The target was a C-terminal domain of a cation-chloride cotransporter protein from Methanococcoides burtonii. Its binding site spanned a strand, a helix and the loop after that helix, and the binder was a 113-residue nanobody.

Target sequence: MLLLTPPLSKEWEEDISRLVQKALQNRIGIVIYAAHPKSGLERHKSINLWIDDKSPEWEISMDLGNMDLAILVGYKLKRKWKASMNLITAVDDEEQKKKAVEYTQTLAELARLPNVNHFALIGSIEGIAHEAPQAALNIFNLSNEPDFELIRRMVELTGSSCLFTIDSGEENALA

Starting nanobody: DVQLQASGGGSVQAGGSLRLSCVASQNLDRFHAMGWYRQVPGSQRERVALINNGGPHYAGSVEGRFTISRDNAKNSIYLQMNNLKPEDSAVYYCRAMTQYDYWGQGTQVTVSS

The two are predicted to dock like this:
Amino acid sequence: MLLLTPPLSKEWEEDISRLVQKALQNRIGIVIYAAHPKSGLERHKSINLWIDDKSPEWEISMDLGNMDLAILVGYKLKRKWKASMNLITAVDDEEQKKKAVEYTQTLAELARLPNVNHFALIGSIEGIAHEAPQAALNIFNLSNEPDFELIRRMVELTGSSCLFTIDSGEENALA
Amino acid sequence: DVQLQASGGGSVQAGGSLRLSCVASQNLDRFHAMGWYRQVPGSQRERVALINNGGPHYAGSVEGRFTISRDNAKNSIYLQMNNLKPEDSAVYYCRAMTQYDYWGQGTQVTVSS
């Protein structure tokens, strides 16, 4: 696992992206820590773990796509910090809320995340950021290339430090 | 278990003001967020204003004209609506949030030209 911070300027974004691709090619997972300038007051108290859209069926599967590293990092931080944890999904409508909550409940059992809260909120991730519970840390997963505009936007919208994970393909949160 | 009662709607001319109130049956500290939403028939309900531990948040169309506030002693939130426009006409609903959503019954606001 390689721990990075976002580049200070756009000129460095290509360099960081190349470093990320090189690490992934060598089966090294990536964690990008984006600090909020006012973080620290509520440090280690609460964690939001954002769960991918699995619509329309929300079927549970041993293949978590890009979520394994985020869940593993969330698990380790929850235990180490004795933090509360919220599993959060963005959904399209009320019918999808029920499916999403059932999915995250099953996921928490399989990933051994005890005593977590489940939130399914109608809207886009950006649109629901203020409706989600406030947390000291928000954890997101990314596909295979960092989106630095998204990273900066989510720190602003959540008002919190964020972690962004990129799976190497070697991670297994359900083992 | 949670009941929300919204009030304060009515009819005003453009440029006028109204103040909406929402009283909760429980202490506001149990909710991580509360807010006001509005709906015109045939459209989706839209967020107007929200208050959470980070403070107030507003839709762009109402920023500078509307103010959300909270009074924990009265278990109430308010929406002060100034400089009202015809496009502000809607049913306004209050919302309180835990892992569950609680909605008030709504109060009609009508702004005439």
């Amino acid at each position: 696992m390689l721990l990075l911070t976002p580049p200070l300027s756009k000129e460095w974004e290509e360099d960081i992206s190349r470093l990320v691709q090189k690490a992934l090619q060598n089966r090294i997972g990536i964690v990008i820590y984006a600090a909020h300038p006012k973080s620290g007051l509520e440090r280690h108290k609460s964690i939001n773990l954002w769960i991918d859209d699995k619509s329309p069926e929300w079927e549970i599967s041993m293949d978590l796509g890009n979520m394994d590293l985020a869940i593993l990092v969330g698990y380790k931080l929850k235990r180490k910090w004795k933090a509360s944890m919220n599993l959060i999904t963005a959904v399209d409508d009320e019918e999808q809320k029920k499916k999403a909550v059932e999915y995250t409940q099953t996921l928490a059992e399989l990933a051994r995340l005890p005593n977590v809260n489940h939130f399914a909120l109608i809207g886009s991730i950006e649109g629901i950021a203020h409706e989600a519970p406030q947390a000291a840390l928000n954890i997101f997963n990314l596909s295979n290339e960092p989106d630095f505009e998204l990273i900066r936007r989510m720190v602003e919208l959540t008002g919190s430090s964020c972690l962004f994970t990129i799976d190497s393909g070697e991670e297994n949160a359900l083992a | 278990d949670v009941q929300l009662q919204a009030s304060g709607g009515g009819s005003v001319q453009a440029g006028g003001s109204l103040r909406l109130s929402c009283v909760a049956s429980q202490n506001l500290d149990r909710f991580h967020a509360m807010g006001w939403y509005r709906q015109v028939p045939g459209s989706q309900r839209e967020r107007v204003a929200l208050i959470n531990n980070g403070g107030p948040h507003y839709a762009g169309s109402v920023e500078g004209r509307f103010t959300i506030s909270r009074d924990n002693a009265k278990n109430s939130i308010y929406l002060q609506m100034n400089n009202l426009k015809p496009e502000d006409s809607a049913v306004y609903y209050c919302r309180a949030m835990t892992q569950y959503d609680y909605w008030g019954q709504g109060t009609q606001v009508t702004v005439s030209s």

Residues are numbered sequentially along each chain, not by an antibody scheme. All structures and effects on binding were computational predictions, and none was measured.

At the outset, target E131 formed salt bridges with binder R47 and R95, accepted a hydrogen bond from Y37, and lay against L50 and M97. The nanobody's CDR2 loop covered target H130, while CDR1 and CDR3 met at target F119.

## Candidate 1

The binder mutations R95E and M97N replaced a salt-bridge partner and a packing partner of target E131. The result was a large predicted loss, with no reliable placement of the nanobody. A negative charge beside E131 was probably unfavorable, although the lost methionine may also have mattered.

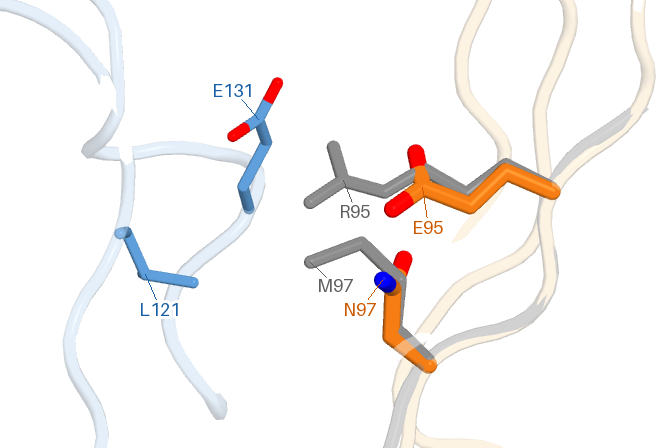
R95E and M97N overlaid on the earlier pose, with old side chains gray, new ones orange, and target L121 and E131 blue. Each close-up shows one of several predicted models, with close polar atoms joined by dashes; the text counts only contacts that most of the models share.

## Candidate 2

H32Y changed a CDR1 histidine that rested on target F119 and P133 and hydrogen-bonded to the E131 backbone. Q99A shortened a CDR3 glutamine that touched target N117 and F119 and bonded to the H118 backbone. Together they were predicted to impair binding severely. The pose became uncertain, perhaps because both contacts with F119 were disturbed at once.

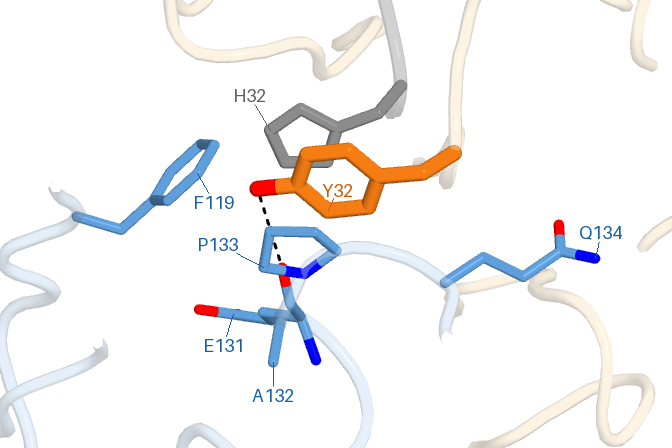
H32Y beside target F119, E131 and P133.

## Candidate 3

G54Q added a side chain at a CDR2 position that had no consistent target contact. It was predicted to improve binding greatly, and this candidate replaced the starting nanobody as the working design. Q54 hydrogen-bonded to target Q134 and the L157 backbone and lay against G159. Its long, polar side chain apparently reached partners that glycine could not.

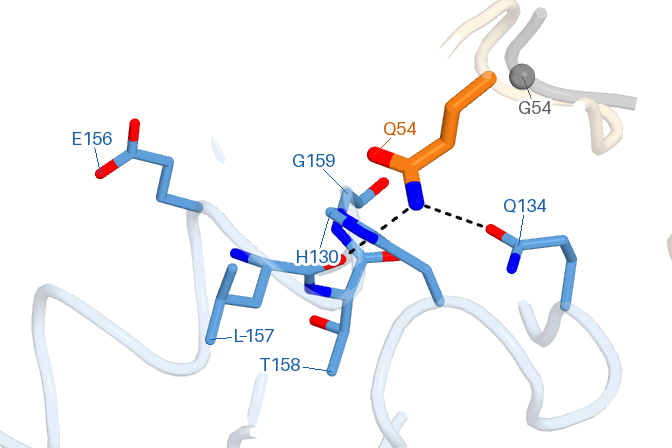
G54Q with target Q134, L157 and G159.

## Candidate 4

In CDR2, L50R replaced a leucine lying against target H130 and E131, and N53P an asparagine touching target Q134. A large predicted loss followed, and no dependable complex emerged. Arginine may have crowded the interface, or proline may have distorted the loop.

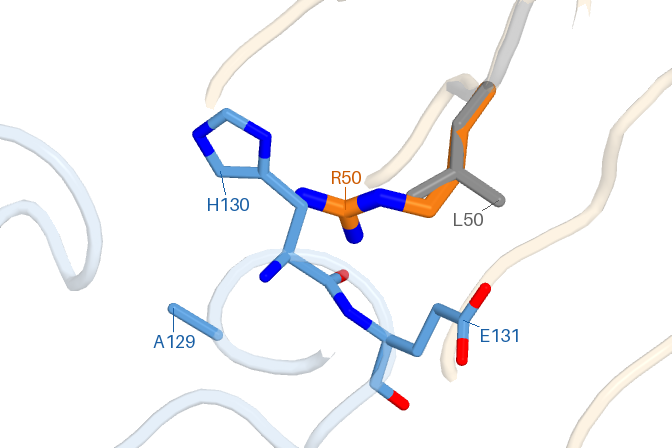
L50R overlaid on the earlier pose, near target H130 and E131.

## Candidate 5

L50T shortened the same leucine, while T98Q altered a CDR3 residue that only grazed target F119. The pair was predicted to impair binding strongly, leaving the nanobody's position unresolved. Loss of leucine's nonpolar fit could explain both this result and the previous one, but neither isolated it.

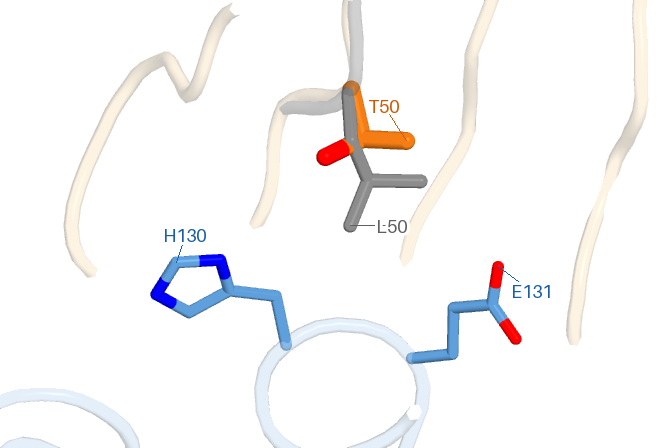
L50T on the earlier pose, beside target H130 and E131.

## Candidate 6

H32N removed the ring resting on target F119 and P133, and Q54S shortened the side chain reaching target Q134 and L157. The predicted loss was large. No pose could be trusted, plausibly because the smaller residues weakened two separate patches.

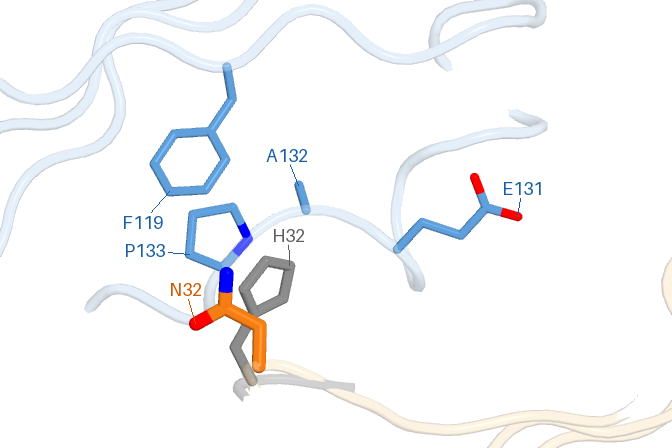
H32N superimposed on the earlier pose, with target F119 and P133.

## Candidate 7

H32Y returned at the F119 and P133 contact, now with A33G, which trimmed an alanine that brushed target H130. This combination was predicted to impair binding. Y32 kept the histidine's contacts and added packing against target E131 and A132, but binder L50 lost its contact with E131. The larger ring or the flexible glycine may have shifted the fit.

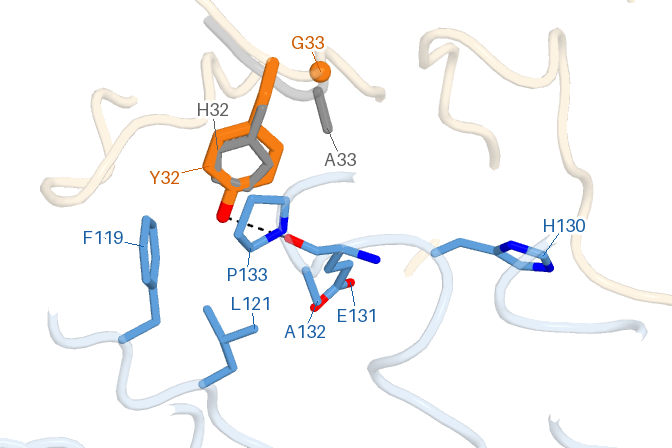
H32Y and A33G with target F119, H130, E131 and P133.

## Candidate 8

H32F alone replaced the histidine that bonded to the target E131 backbone. It produced a large predicted loss and no credible pose. Phenylalanine offers a ring without a hydrogen-bonding group, suggesting that this position needed polarity as well as packing.

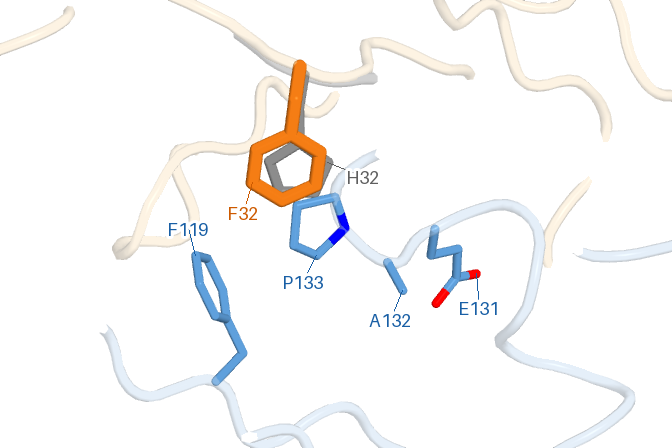
H32F near target F119, E131 and P133.

## Candidate 9

M34L changed a CDR1 residue with no lasting target contact, and N53E changed the asparagine against target Q134. They gave a predicted gain, and both entered the working design. E53 still touched Q134 and L34 made no regular contact, so the contacts did not explain the gain.

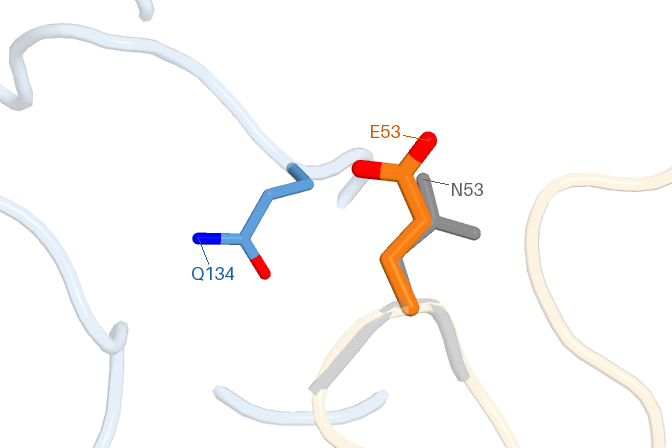
N53E beside target Q134.

## Candidate 10

H32E replaced the ring against target F119 and P133, while E53H replaced the new neighbor of target Q134. Binding was predicted to be greatly impaired, with no well-defined complex. E32 lacked a ring and may have been repelled by target E131, though its effect was not separated from that of H53.

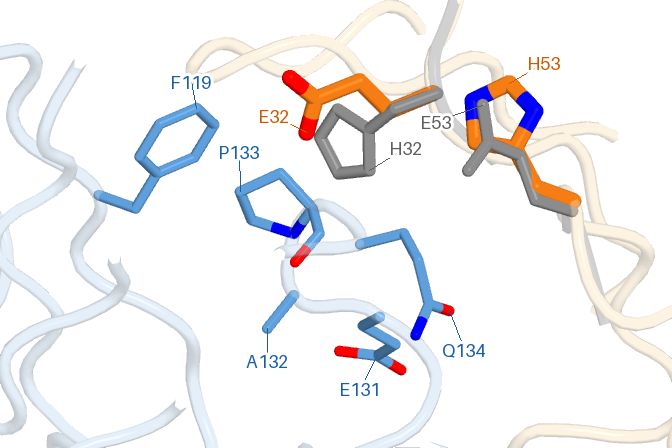
H32E and E53H overlaid on the earlier pose, near target F119, E131 and Q134.

## Candidate 11

In CDR3, T98G removed a side chain that skimmed target F119, and Y100D replaced one without a stable target contact. The pair was predicted to improve binding and was carried forward. Neither residue gained contacts, but binder N52 now touched target Q134, and binder Q99 no longer packed against target N117. An indirect effect on loop shape was one possible explanation.

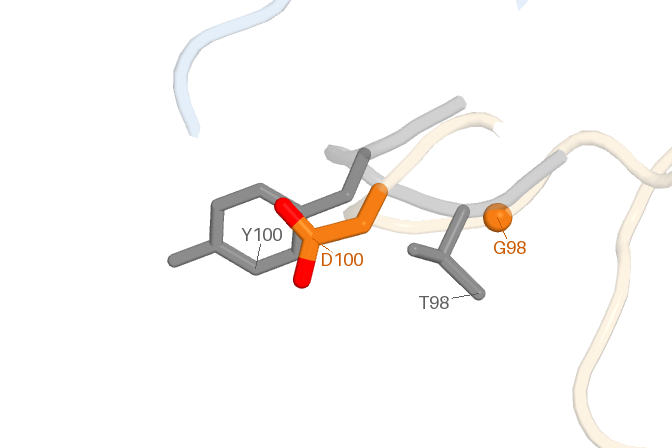
T98G and Y100D, with no target residue close enough to be drawn.

## Candidate 12

E53H, beside target Q134, was paired with Q99Y, at the glutamine that touched target F119 and bonded to the H118 backbone. The outcome was a predicted loss. Y99 lay against N117 and F119 without that bond, and H53 bonded to the target T158 backbone. Binder Q54 traded its bonds to target Q134 and L157 for one to the E156 backbone. The new contacts seemingly did not repay those surrendered.

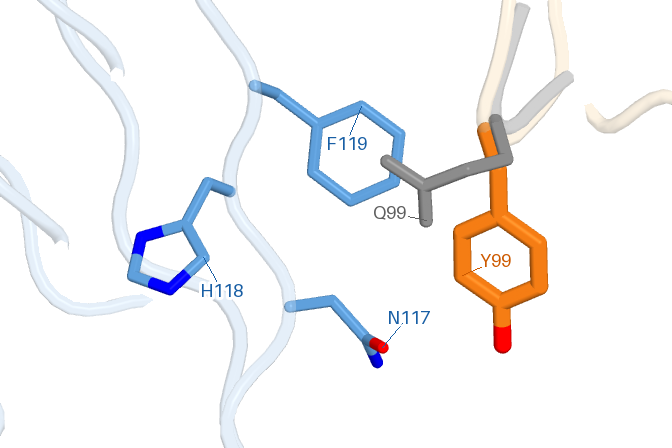
Q99Y with target N117, H118 and F119.

## Candidate 13

H32I replaced the histidine, by now nestled against target F119, A132 and P133, and G98I added bulk where glycine had scarcely reached F119. A large predicted loss resulted, and the pose was indeterminate. Isoleucine probably could not stand in for the polar ring, and I98 may have strained CDR3.

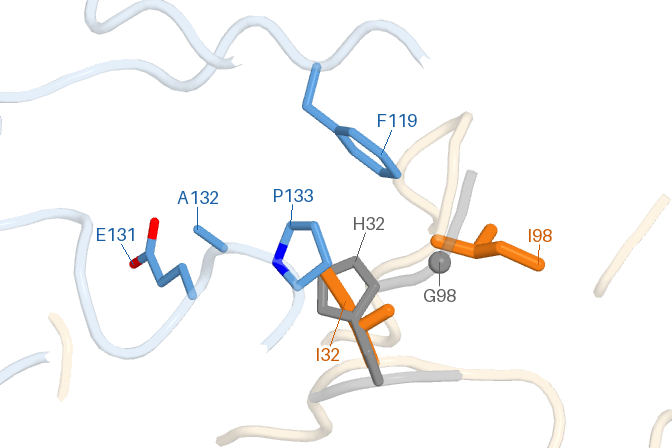
H32I and G98I on the earlier pose, with target F119, A132 and P133.

## Candidate 14

A33V enlarged a residue in light contact with target H130 and E131. N52S shortened one that bonded to the H130 backbone and touched Q134. These mutations were predicted to impair binding sharply, and the nanobody had no clear placement. Valine may have been too bulky, or serine too short.

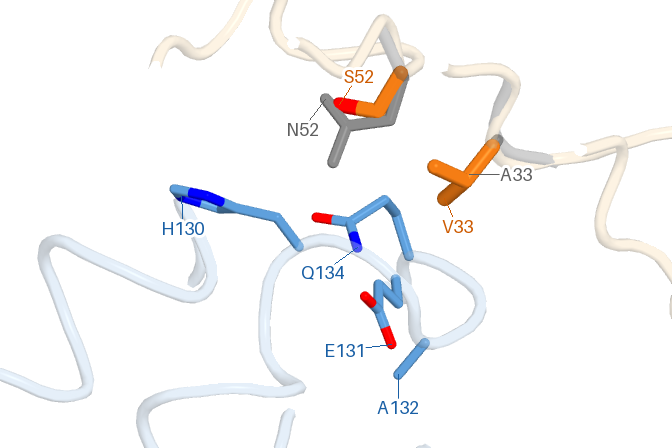
N52S and A33V overlaid on the earlier pose, near target H130, E131 and Q134.

## Candidate 15

E53S replaced the glutamate lying against target Q134. Predicted binding was essentially unchanged, and the working design kept E53. Serine only grazed Q134, suggesting that neither charge nor close packing mattered much here.

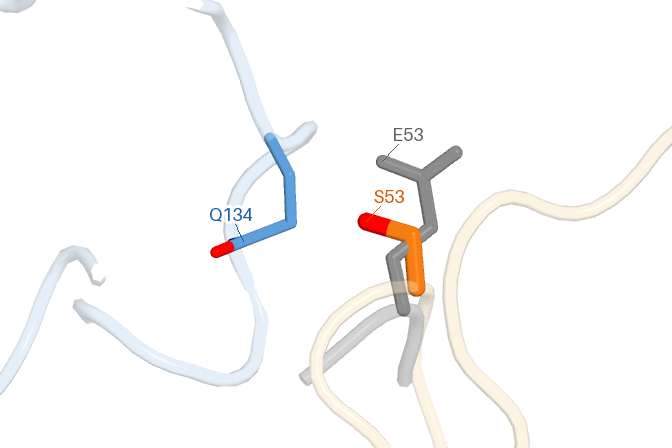
E53S next to target Q134.

## Candidate 16

N52Y alone exchanged the asparagine bonded to the target H130 backbone for a large aromatic residue. The predicted loss was severe, with no convincing pose. Tyrosine probably could not reproduce the compact amide's fit between target H130 and Q134.

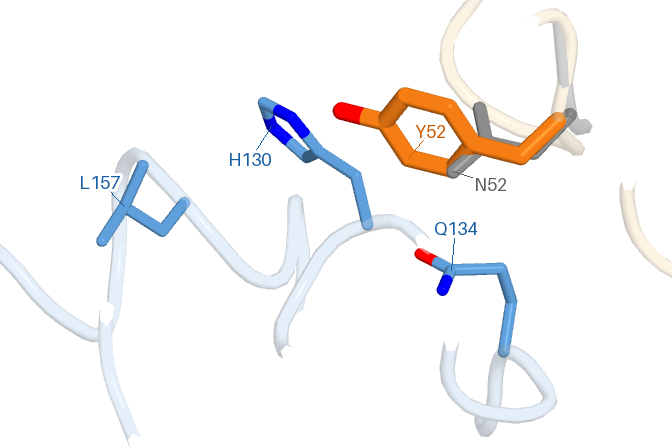
N52Y among target H130, Q134 and L157.

## Candidate 17

H57F replaced a CDR2 histidine that both touched and hydrogen-bonded to target H130, and Q99S shortened the glutamine at target H118 and F119. They were predicted to impair binding greatly. F57 retained the packing and S99 just brushed F119, but neither kept its hydrogen bond. Either missing bond could have contributed.

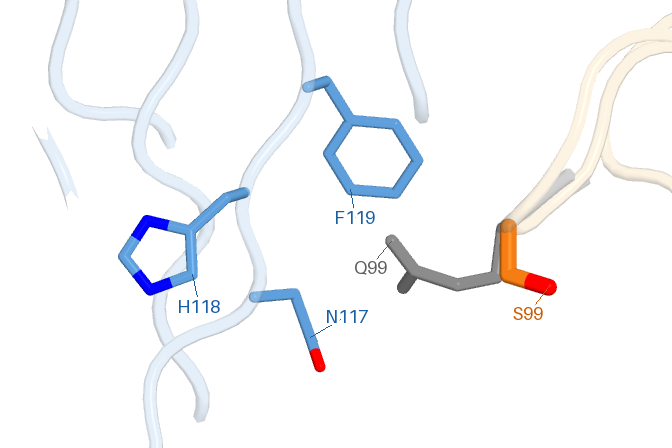
Q99S with target N117, H118 and F119.

## Candidate 18

N52Q lengthened the amide bonded to the target H130 backbone, and E53F replaced the glutamate against target Q134. This brought a large predicted loss. Q52 bonded to the backbone of target H130, A132 and Q134, and the F53 backbone also bonded to Q134. Binder Q54, however, now met Q134 through its backbone and by packing, losing its earlier bonds to target Q134, L157 and T158. Disturbing Q54 may have outweighed the added contacts.

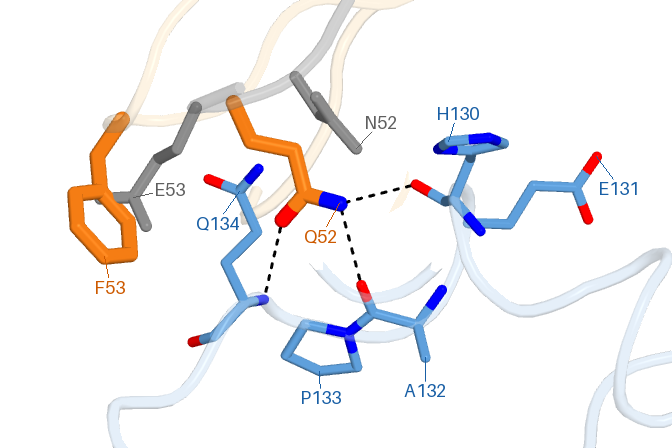
N52Q and E53F with target H130, A132 and Q134.

## The resulting design

Candidate 11 was the best overall. It carried M34L, N53E, G54Q, T98G and Y100D, for a large predicted gain over the start.

Final sequence: DVQLQASGGGSVQAGGSLRLSCVASQNLDRFHALGWYRQVPGSQRERVALINEQGPHYAGSVEGRFTISRDNAKNSIYLQMNNLKPEDSAVYYCRAMGQDDYWGQGTQVTVSS

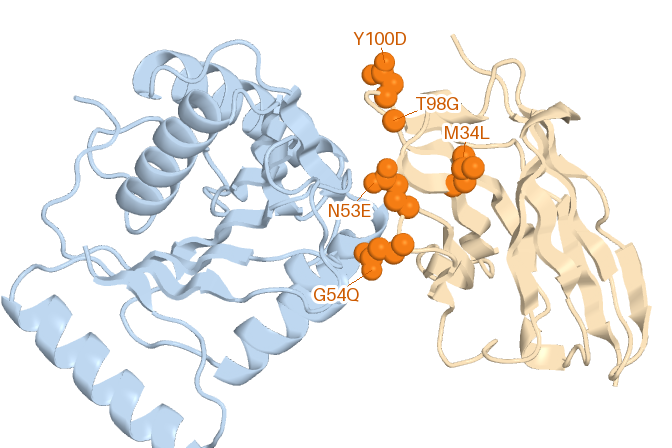
The final complex, with the target pale blue, the binder pale orange and the mutated side chains as orange spheres.

The predictions favored a binder that surrounded target E131 with positive charges at R47 and R95, a hydroxyl at Y37, and nonpolar packing from L50 and M97. Around this center, they favored polar side chains sized to reach the target backbone: H32 at E131, N52 at H130, Q99 at H118, and Q54 at L157 and T158. Binder H57 added a hydrogen bond to target H130. Only G54Q gave a predicted gain in isolation, while position 53 accepted glutamate or serine about equally.

The clearest things to avoid were phenylalanine at binder position 32 and tyrosine at 52. Paired mutations also argued, less directly, against acidic residues facing target E131, against replacing L50 or Q99, and against gaining contacts at the expense of Q54's hydrogen bonds.